Student: The target is endoribonuclease YbeY from Spirochaetota: MKTEYMIEYDDKEYKKNIPQKDVVAWVDSVLKKLDKSDYFLSVVFTDNDRIREINKEFRGKNNETDVLSFSQIEGDDFGFENKFLGDVVIAVPYTENQAKELGHDLFTEVKYLILHGILHLLGYDHDENEEGEMSMLEKKIYNELTGDIIE

The starting nanobody is: QVQLQESGGGLVQAGESLRLSCAASGGTFSTNVYGWFRQAPGKEREFVASIFVAFGATYAMDFVKGRFTISRDNSKNTLYLQMNSLKPEDTAVYYCAAGKRSFGIRYPSIYDYWGQGTQVTVSS

Computed backbone of the complex, before any changes:
């Protein structure tokens, strides 16, 4: 099955540390693991000011300052085939700071945010405990695809 | 640089069909998405459907699901909105739009170029 997606960089310098081919490979791996290989999405790498403008203008389903997701899948499947999951928007400077604080390189943090965004697009919501369906699924998928352990 | 011209609007009876066309010209090379929007009197502009240039996938809002179909003829650089089973609430000015960005396709602000609009009136 093929996956197709659109990767955009609002600053060409972001691509140097977040190579498009690596983003494509990661998204493809995540979608395949979730049995969504025939779906696609948009991933946008932008700055802190621009993500705040997008958040204000679009009023997405989540209001996180470092990642936004705008789902195009709504509840029931009314016999309408819609393979576009929606958008994942990532603030690169914010993510760089988070990666430093957590002791990760930038792309490690980007991979986590993309996975998190994809799960939100699929209708999973973050809950208050770490044993919620989304939190457990996030950790499982990340660990299986990378061989790393996240807490 | 991109110019868009809608056509095919008019007055129809409820239950009938209508096909809108949008001829795109100029520097369309950088366009990644085309969309249809509509605006009823006294209301804000509302997203109807989009088509992604790179792979031809489409998305349409639930309120038109199964009734409206967006398509594109690459050889004529023309978009279509086939509108079936029309209802009085479909009465609006319909706008064609083109964007360089492929995210946030439901939002007018991501579209860089707009047509002048074509009126569709559906009488009961």
């Amino acid at each position: 099955m093929k996956t197709e997606y659109m990767i955009e960089y609002d600053d060409k310098e972001y691509k140097k540390n977040i190579p498009q081919k690596d983003v494509v490979a990661w998204v493809d791996s995540v979608l395949k693991k979730l049995d969504k290989s025939d779906y696609f999405l948009s991933v946008v790498f932008t700055d802190n000011d621009r993500i705040r403008e997008i958040n204000k203008e679009f009023r997405g389903k989540n209001n996180e300052t470092d990642v936004l997701s705008f789902s195009q899948i709504e509840g029931d499947d009314f016999g309408f085939e819609n393979k576009f999951l929606g958008d994942v928007v990532i603030a690169v400077p914010y993510t760089e700071n988070q990666a430093k604080e957590l002791g990760h390189d930038l792309f490690t943090e980007v991979k986590y945010l993309i996975l998190h965004g994809i799960l939100h697009l699929l209708g999973y919501d973050h809950d208050e405990n770490e044993e919620g369906e989304m939190s457990m699924l996030e950790k499982k998928i990340y660990n299986e695809l990378t061989g790393d352990i996240i807490e | 640089q991109v110019q868009l011209q809608e056509s095919g609007g008019g007055l129809v009876q409820a239950g009938e069909s209508l096909r809108l066309s949008c001829a795109a010209s100029g520097g369309t090379f950088s366009t990644n998405v085309y969309g249809w929007f509509r605006q009823a009197p006294g209301k804000e502009r509302e997203f109807v459907a989009s088509i992604f240039v790179a792979f031809g996938a489409t998305y349409a809002m639930d309120f038109v699901k199964g009734r409206f179909t967006i398509s594109r003829d690459n050889s004529k650089n023309t978009l279509y909105l086939q509108m079936n089973s029309l209802k009085p609430e479909d009465t609006a000015v319909y706008y064609c739009a083109a964007g360089k960005r492929s995210f946030g396709i439901r939002y007018p602000s991501i579209y860089d170029y707009w047509g002048q609009g074509t009126q569709v009136t559906v009488s009961s």

Every structure, gain, loss and neutral effect here is a computational estimate, not a measurement.

In the first trial, would you expect Phe52Ile with Ser102Asp to loosen this binder's hold on the target?

Tutor: Yes, the predicted hold loosens greatly. The binder's Phe52, in CDR2, rests on the target's Met6, Phe40 and Phe84, while its Ser102, in CDR3, touches target Met6 and makes a backbone hydrogen bond to Glu8. The variant has no reliable placement. Lost aromatic packing or repulsion from Glu8 could be responsible, and the starting design remains the running best.

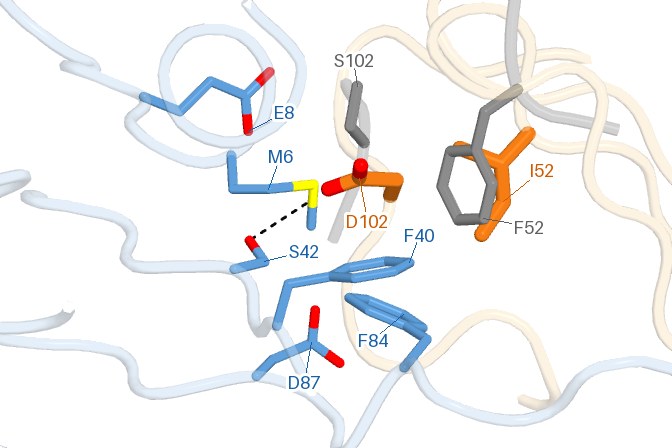
Phe52Ile and Ser102Asp near target Met6, Glu8, Phe40 and Phe84, with old side chains gray, new ones orange and target residues blue. Dashes in these pictures mark polar contacts in a single prediction; some don't hold up in repeat predictions, and the text doesn't count them.

Student: Is the Phe55Tyr variant a weaker or stronger partner for the target?

Tutor: Much weaker, it appears from the prediction. The binder's Phe55, in CDR2, lies against target Met6 and Phe40, and with tyrosine no clear binding mode emerges. The only addition is a hydroxyl, which may be costly to bury against these nonpolar side chains.

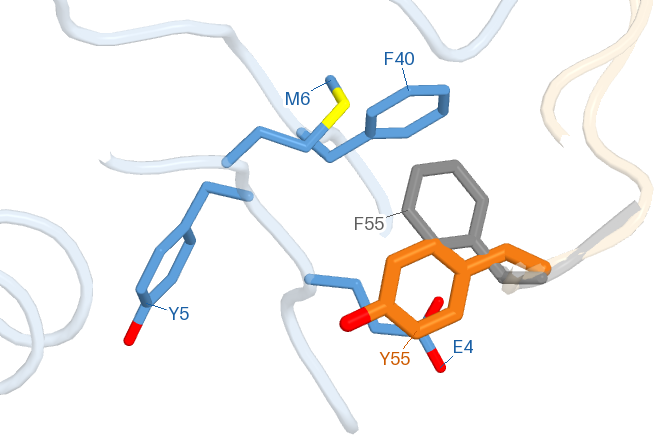
Phe55Tyr overlaid on the earlier pose, beside target Tyr5, Met6 and Phe40.

Student: Does the variant with Ser102Ile and Ile110Met lose affinity for the target?

Tutor: No, it gains predicted affinity and becomes the running best. The binder's Ile102 lacks serine's backbone hydrogen bond here but fits against target Met6, Glu8 and Ser42. Further along CDR3, Met110 meets target Phe58, as isoleucine does. Broader packing at 102 is a plausible reason, though neither mutation is tested alone.

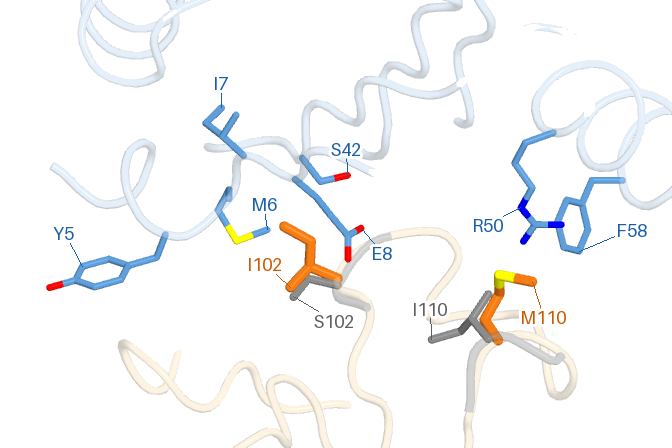
Ser102Ile and Ile110Met with target Met6, Glu8, Ser42 and Phe58.

Student: Rate Ile102Pro, Phe103Leu and Tyr107Arg together: helps, hurts, or neutral?

Tutor: Hurts badly, by prediction, so they are dropped. In the running best, Ile102 covers the target's Met6 region, Phe103 meets target Val44, Ile54 and Asp87, and Tyr107 leans on target Phe58. The variant cannot be placed with confidence. Proline might distort CDR3, or arginine might suit Phe58 poorly.

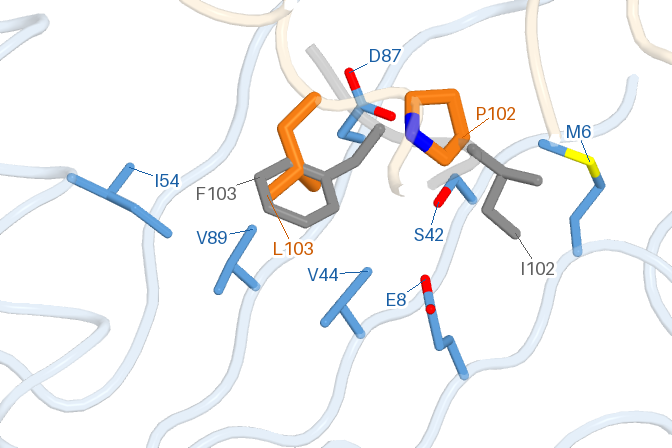
Ile102Pro and Phe103Leu among target Met6, Glu8, Val44, Ile54 and Asp87.

Student: Would you expect Ala57Gly to loosen the binder's hold?

Tutor: No, it tightens the modelled hold and joins the running best. The binder's Ala57, in CDR2, touches target Phe40, whereas glycine makes no lasting contact, so these contacts do not explain the gain. Perhaps a freer backbone lets the loop settle better.

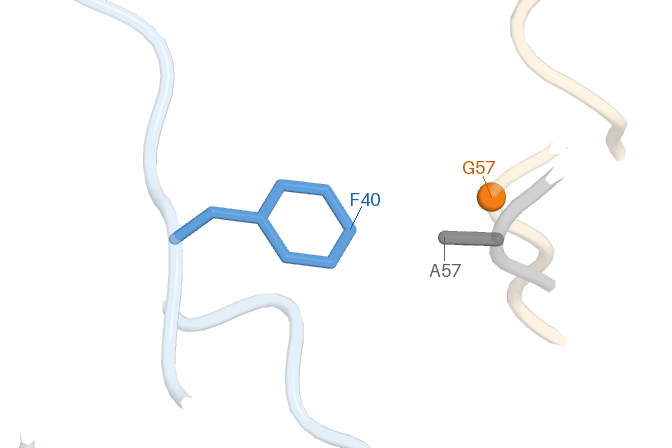
Ala57Gly beside target Phe40.

Student: Is the Tyr107Phe variant a weaker or stronger partner?

Tutor: Apparently neither, in the prediction. Either ring at this CDR3 position lies against target Phe58, which suggests that the hydroxyl contributes little. The running best keeps tyrosine.

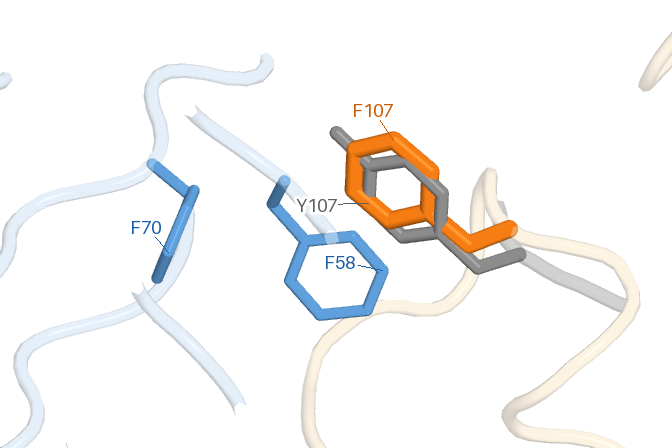
Tyr107Phe beside target Phe58 and Phe70.

Student: Does the variant with Arg101Gly, Ile102Gln and Ser109Leu lose affinity?

Tutor: Yes, much of the predicted affinity is lost. The binder's Arg101 forms a salt bridge with target Asp10, its Ser109 hydrogen-bonds to target Glu57, and its Ile102 supplies packing around target Met6. With all of these CDR3 residues replaced, no dependable pose remains, and the blame cannot be divided.

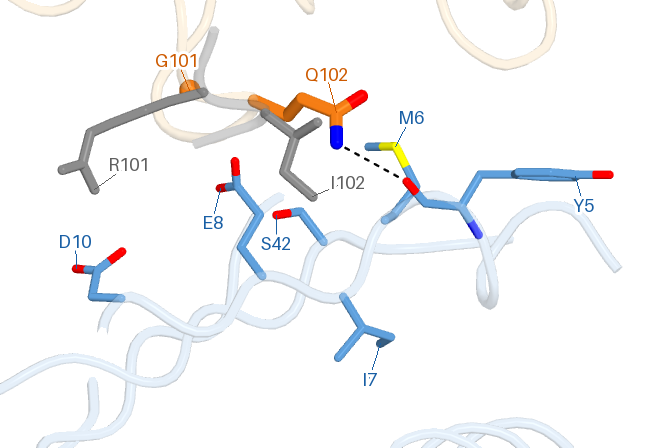
Arg101Gly and Ile102Gln near target Met6, Glu8, Asp10 and Ser42.

Student: How would you rate Ile102Asn with Tyr107Trp: helps, hurts, or neutral?

Tutor: Neutral, as computed, so neither is kept. The binder's Asn102 still touches target Met6, hydrogen-bonds to the backbone of Tyr5 and makes a backbone hydrogen bond to Glu8. Its Trp107 reaches target Phe70 as well as Phe58. However, binder Phe103 loses contact with target Phe58, and framework Asp62 comes near the like-charged target Glu74. These gains and losses may cancel.

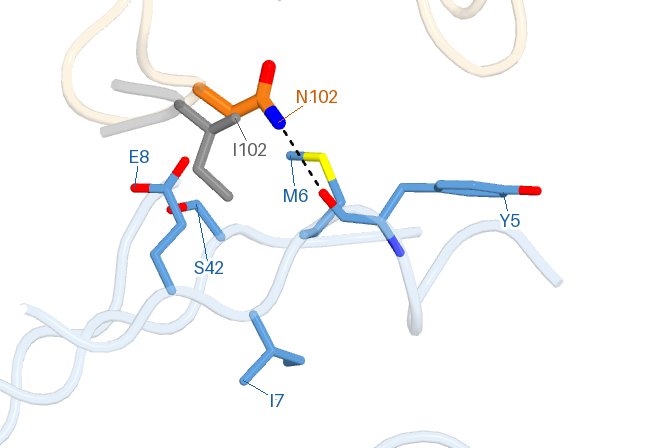
Ile102Asn with target Tyr5, Met6, Glu8 and Ser42.

Student: Would you expect Ile102Met with Phe103Gln to loosen the hold?

Tutor: Yes, it loosens sharply in the prediction. In the running best, Phe103 nestles among target Val44, Ile54, Phe58, Phe70, Asp87 and Val89, but the variant finds no convincing position. A polar amide probably suits that largely hydrophobic pocket poorly, although the methionine could also contribute.

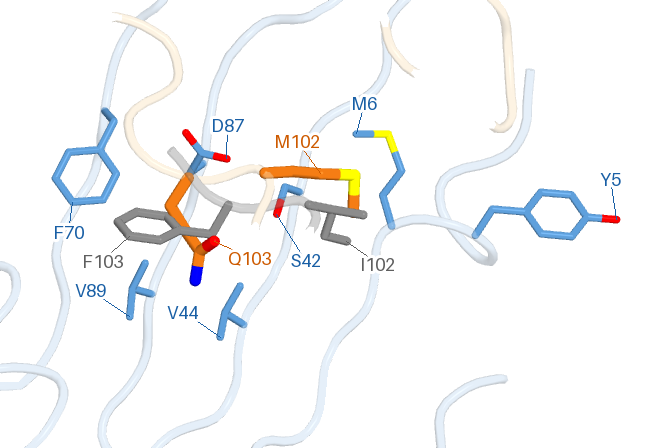
Ile102Met and Phe103Gln among target Met6, Val44, Phe70, Asp87 and Val89.

Student: Is the variant with Phe55Tyr and Ile102His a weaker or stronger partner?

Tutor: Far weaker, the prediction suggests. The binder's Phe55 now contacts target Lys2 and Tyr5 besides Met6 and Phe40, and its Ile102 also touches that methionine. The variant's contacts are too uncertain to describe. Phe55Tyr is already damaging alone in an earlier trial, so this says little about histidine.

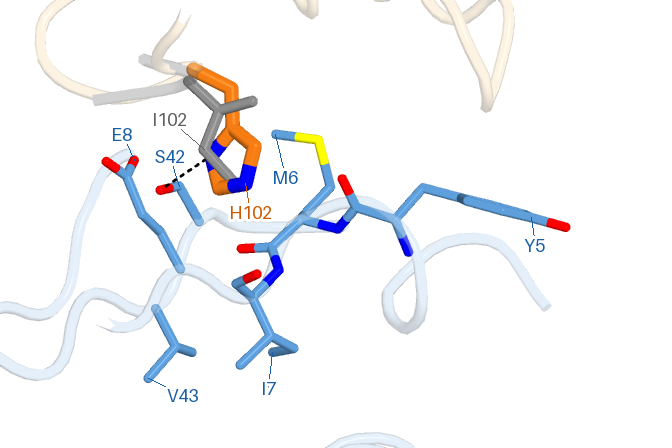
Ile102His near target Tyr5, Met6, Glu8 and Ser42.

Student: Does the variant with Phe55Met and Ile105Leu lose affinity?

Tutor: Yes, computed affinity falls steeply. The binder's Met55 keeps target Met6 and Phe40 but no longer reaches Lys2 or Tyr5. In CDR3, Leu105 touches target Phe84, just as isoleucine does. A flexible chain may be a poor substitute for the broad ring at 55, though the changed branching at 105 could matter too.

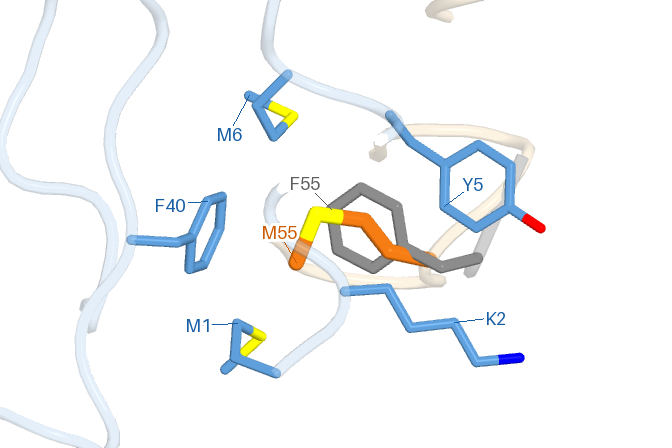
Phe55Met with target Lys2, Tyr5, Met6 and Phe40.

Student: Rate Phe52Lys: helps, hurts, or neutral?

Tutor: Hurts, by a large predicted margin. The binder gives up a ring seated against target Met6, Phe40 and Phe84, and no trustworthy pose results. That greasy patch probably offers nothing to compensate for burying lysine's charge.

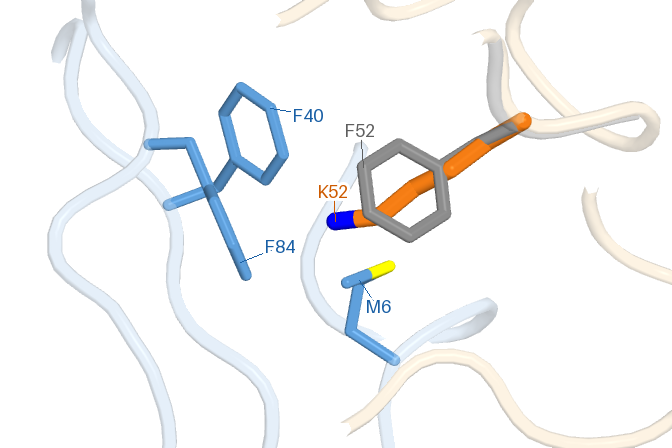
Phe52Lys overlaid on the earlier pose, beside target Met6, Phe40 and Phe84.

Student: Would you expect Phe55Asn, Ile102Ser and Met110Ala together to loosen the hold?

Tutor: Yes, the modelled hold is far looser. Each mutation shrinks a binder side chain used in packing: Phe55 and Ile102 around target Met6, and Met110 on target Phe58. The variant has no well-defined placement. Serine at 102 is compatible with the starting pose, so the other mutations are likelier causes.

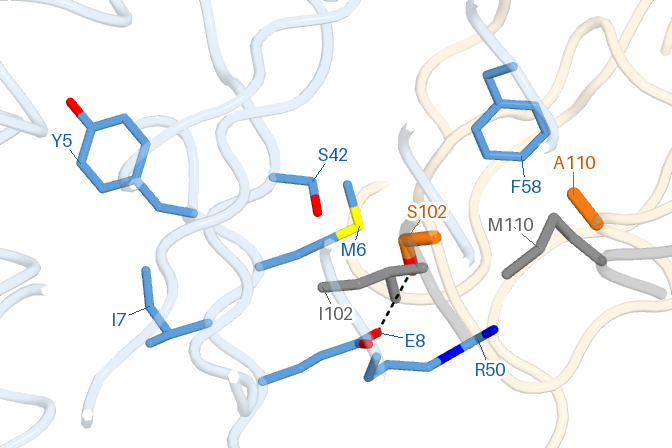
Ile102Ser and Met110Ala near target Met6, Glu8, Ser42 and Phe58.

Student: Is the variant with Arg101Asn and Phe103Leu a weaker or stronger partner?

Tutor: Apparently neither, as modelled, and the running best stands. The binder's Asn101 only grazes target Glu8, giving up the salt bridge to Asp10 but also escaping the like charge of Arg50, which may be an even trade. Its Leu103 retains target Val44, Ile54, Asp87 and Val89 while losing Phe58 and Phe70. Since leucine is tolerated here, the earlier loss involving Phe103Leu more likely reflects Ile102Pro or Tyr107Arg.

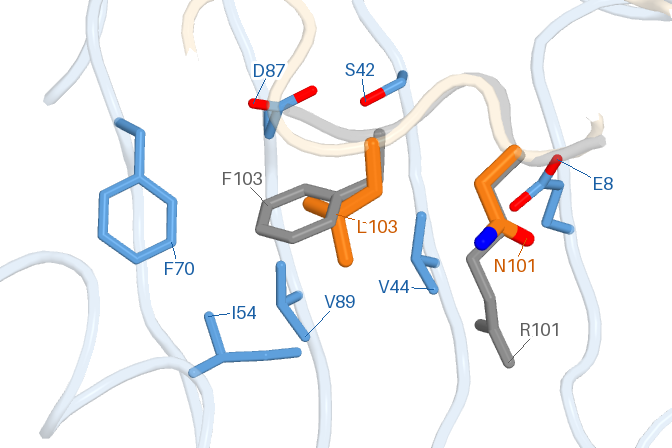
Arg101Asn and Phe103Leu with target Glu8, Val44, Ile54, Phe70 and Val89.

Student: Does the Phe103Lys variant lose affinity?

Tutor: Yes, a great deal is predicted to be lost. Lysine replaces the binder's ring in the pocket around target Val44, Ile54 and Val89, and the complex can no longer be modelled reliably. Even with target Asp87 nearby, the site seems to need hydrophobic bulk more than a positive charge.

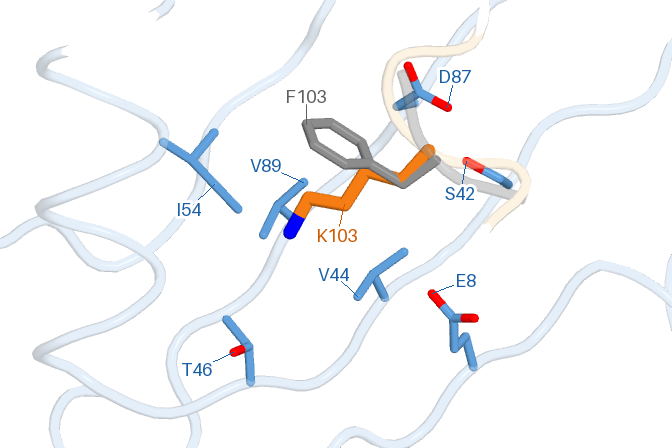
Phe103Lys overlaid on the earlier pose, among target Val44, Ile54, Asp87 and Val89.

Student: Rate Tyr59Phe, Phe103Tyr and Ile105Val together: helps, hurts, or neutral?

Tutor: Helps, in the prediction, making this the running best. The binder's Tyr103 keeps target Val44, Ile54 and Asp87, loses Phe58, Phe70 and Val89, and adds packing on Glu8 and a hydrogen bond to Arg50. In CDR2, Phe59 stays against target Gln72, Asn82 and Phe84 without tyrosine's hydrogen bond to the Gln72 backbone. Binder Val105 merely brushes target Phe84. Elsewhere, binder Ile102 picks up target Ile7, and binder Arg106 loses its hydrogen bond to target Gln72. The new bond to Arg50 may outweigh the losses, but no single mutation can be credited.

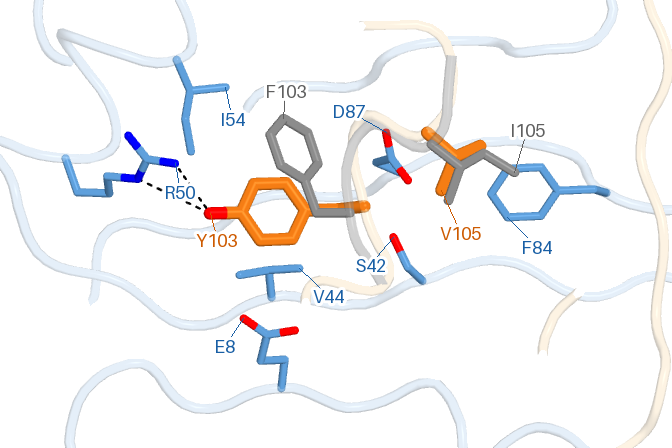
Phe103Tyr and Ile105Val with target Glu8, Val44, Arg50, Ile54, Phe84 and Asp87.

Student: Which design is best overall?

Tutor: That one, carrying Ala57Gly, Tyr59Phe, Ser102Ile, Phe103Tyr, Ile105Val and Ile110Met. It is predicted to be a far better partner than the starting design, with moderate confidence in its interface. Its sequence is: QVQLQESGGGLVQAGESLRLSCAASGGTFSTNVYGWFRQAPGKEREFVASIFVAFGGTFAMDFVKGRFTISRDNSKNTLYLQMNSLKPEDTAVYYCAAGKRIYGVRYPSMYDYWGQGTQVTVSS

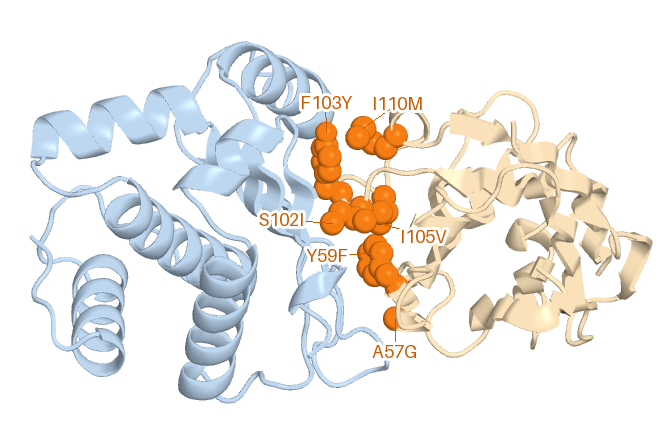
The whole final complex, with the target pale blue, the binder pale orange and side chains that differ from the start as orange spheres.

Student: What does this target want from a binder?

Tutor: The predictions favor phenylalanines at binder positions 52 and 55, covering the target's Met6 and Phe40, with glycine nearby at 57. At 103 they favor a largely hydrophobic side chain against target Val44 and Ile54. Phenylalanine fits, leucine is tolerated alongside Asn101, and the best design's tyrosine also reaches target Arg50.

Binder position 102 can accommodate either isoleucine's packing or asparagine's hydrogen bonds. Position 107 accepts different aromatic rings against target Phe58, which binder Met110 also touches. The best design keeps salt bridges from its Arg101 to target Glu8 and Asp10, though that arginine appears replaceable. It also keeps hydrogen bonds from its Gly104 backbone to target Asp87 and from its Ser109 to target Glu57, neither tested alone.

Above all, the predictions argue against lysine at 52 or 103 and tyrosine at 55. Methionine or asparagine at 55, glutamine at 103 and proline at 102 are also suspect, although they appear only alongside other mutations.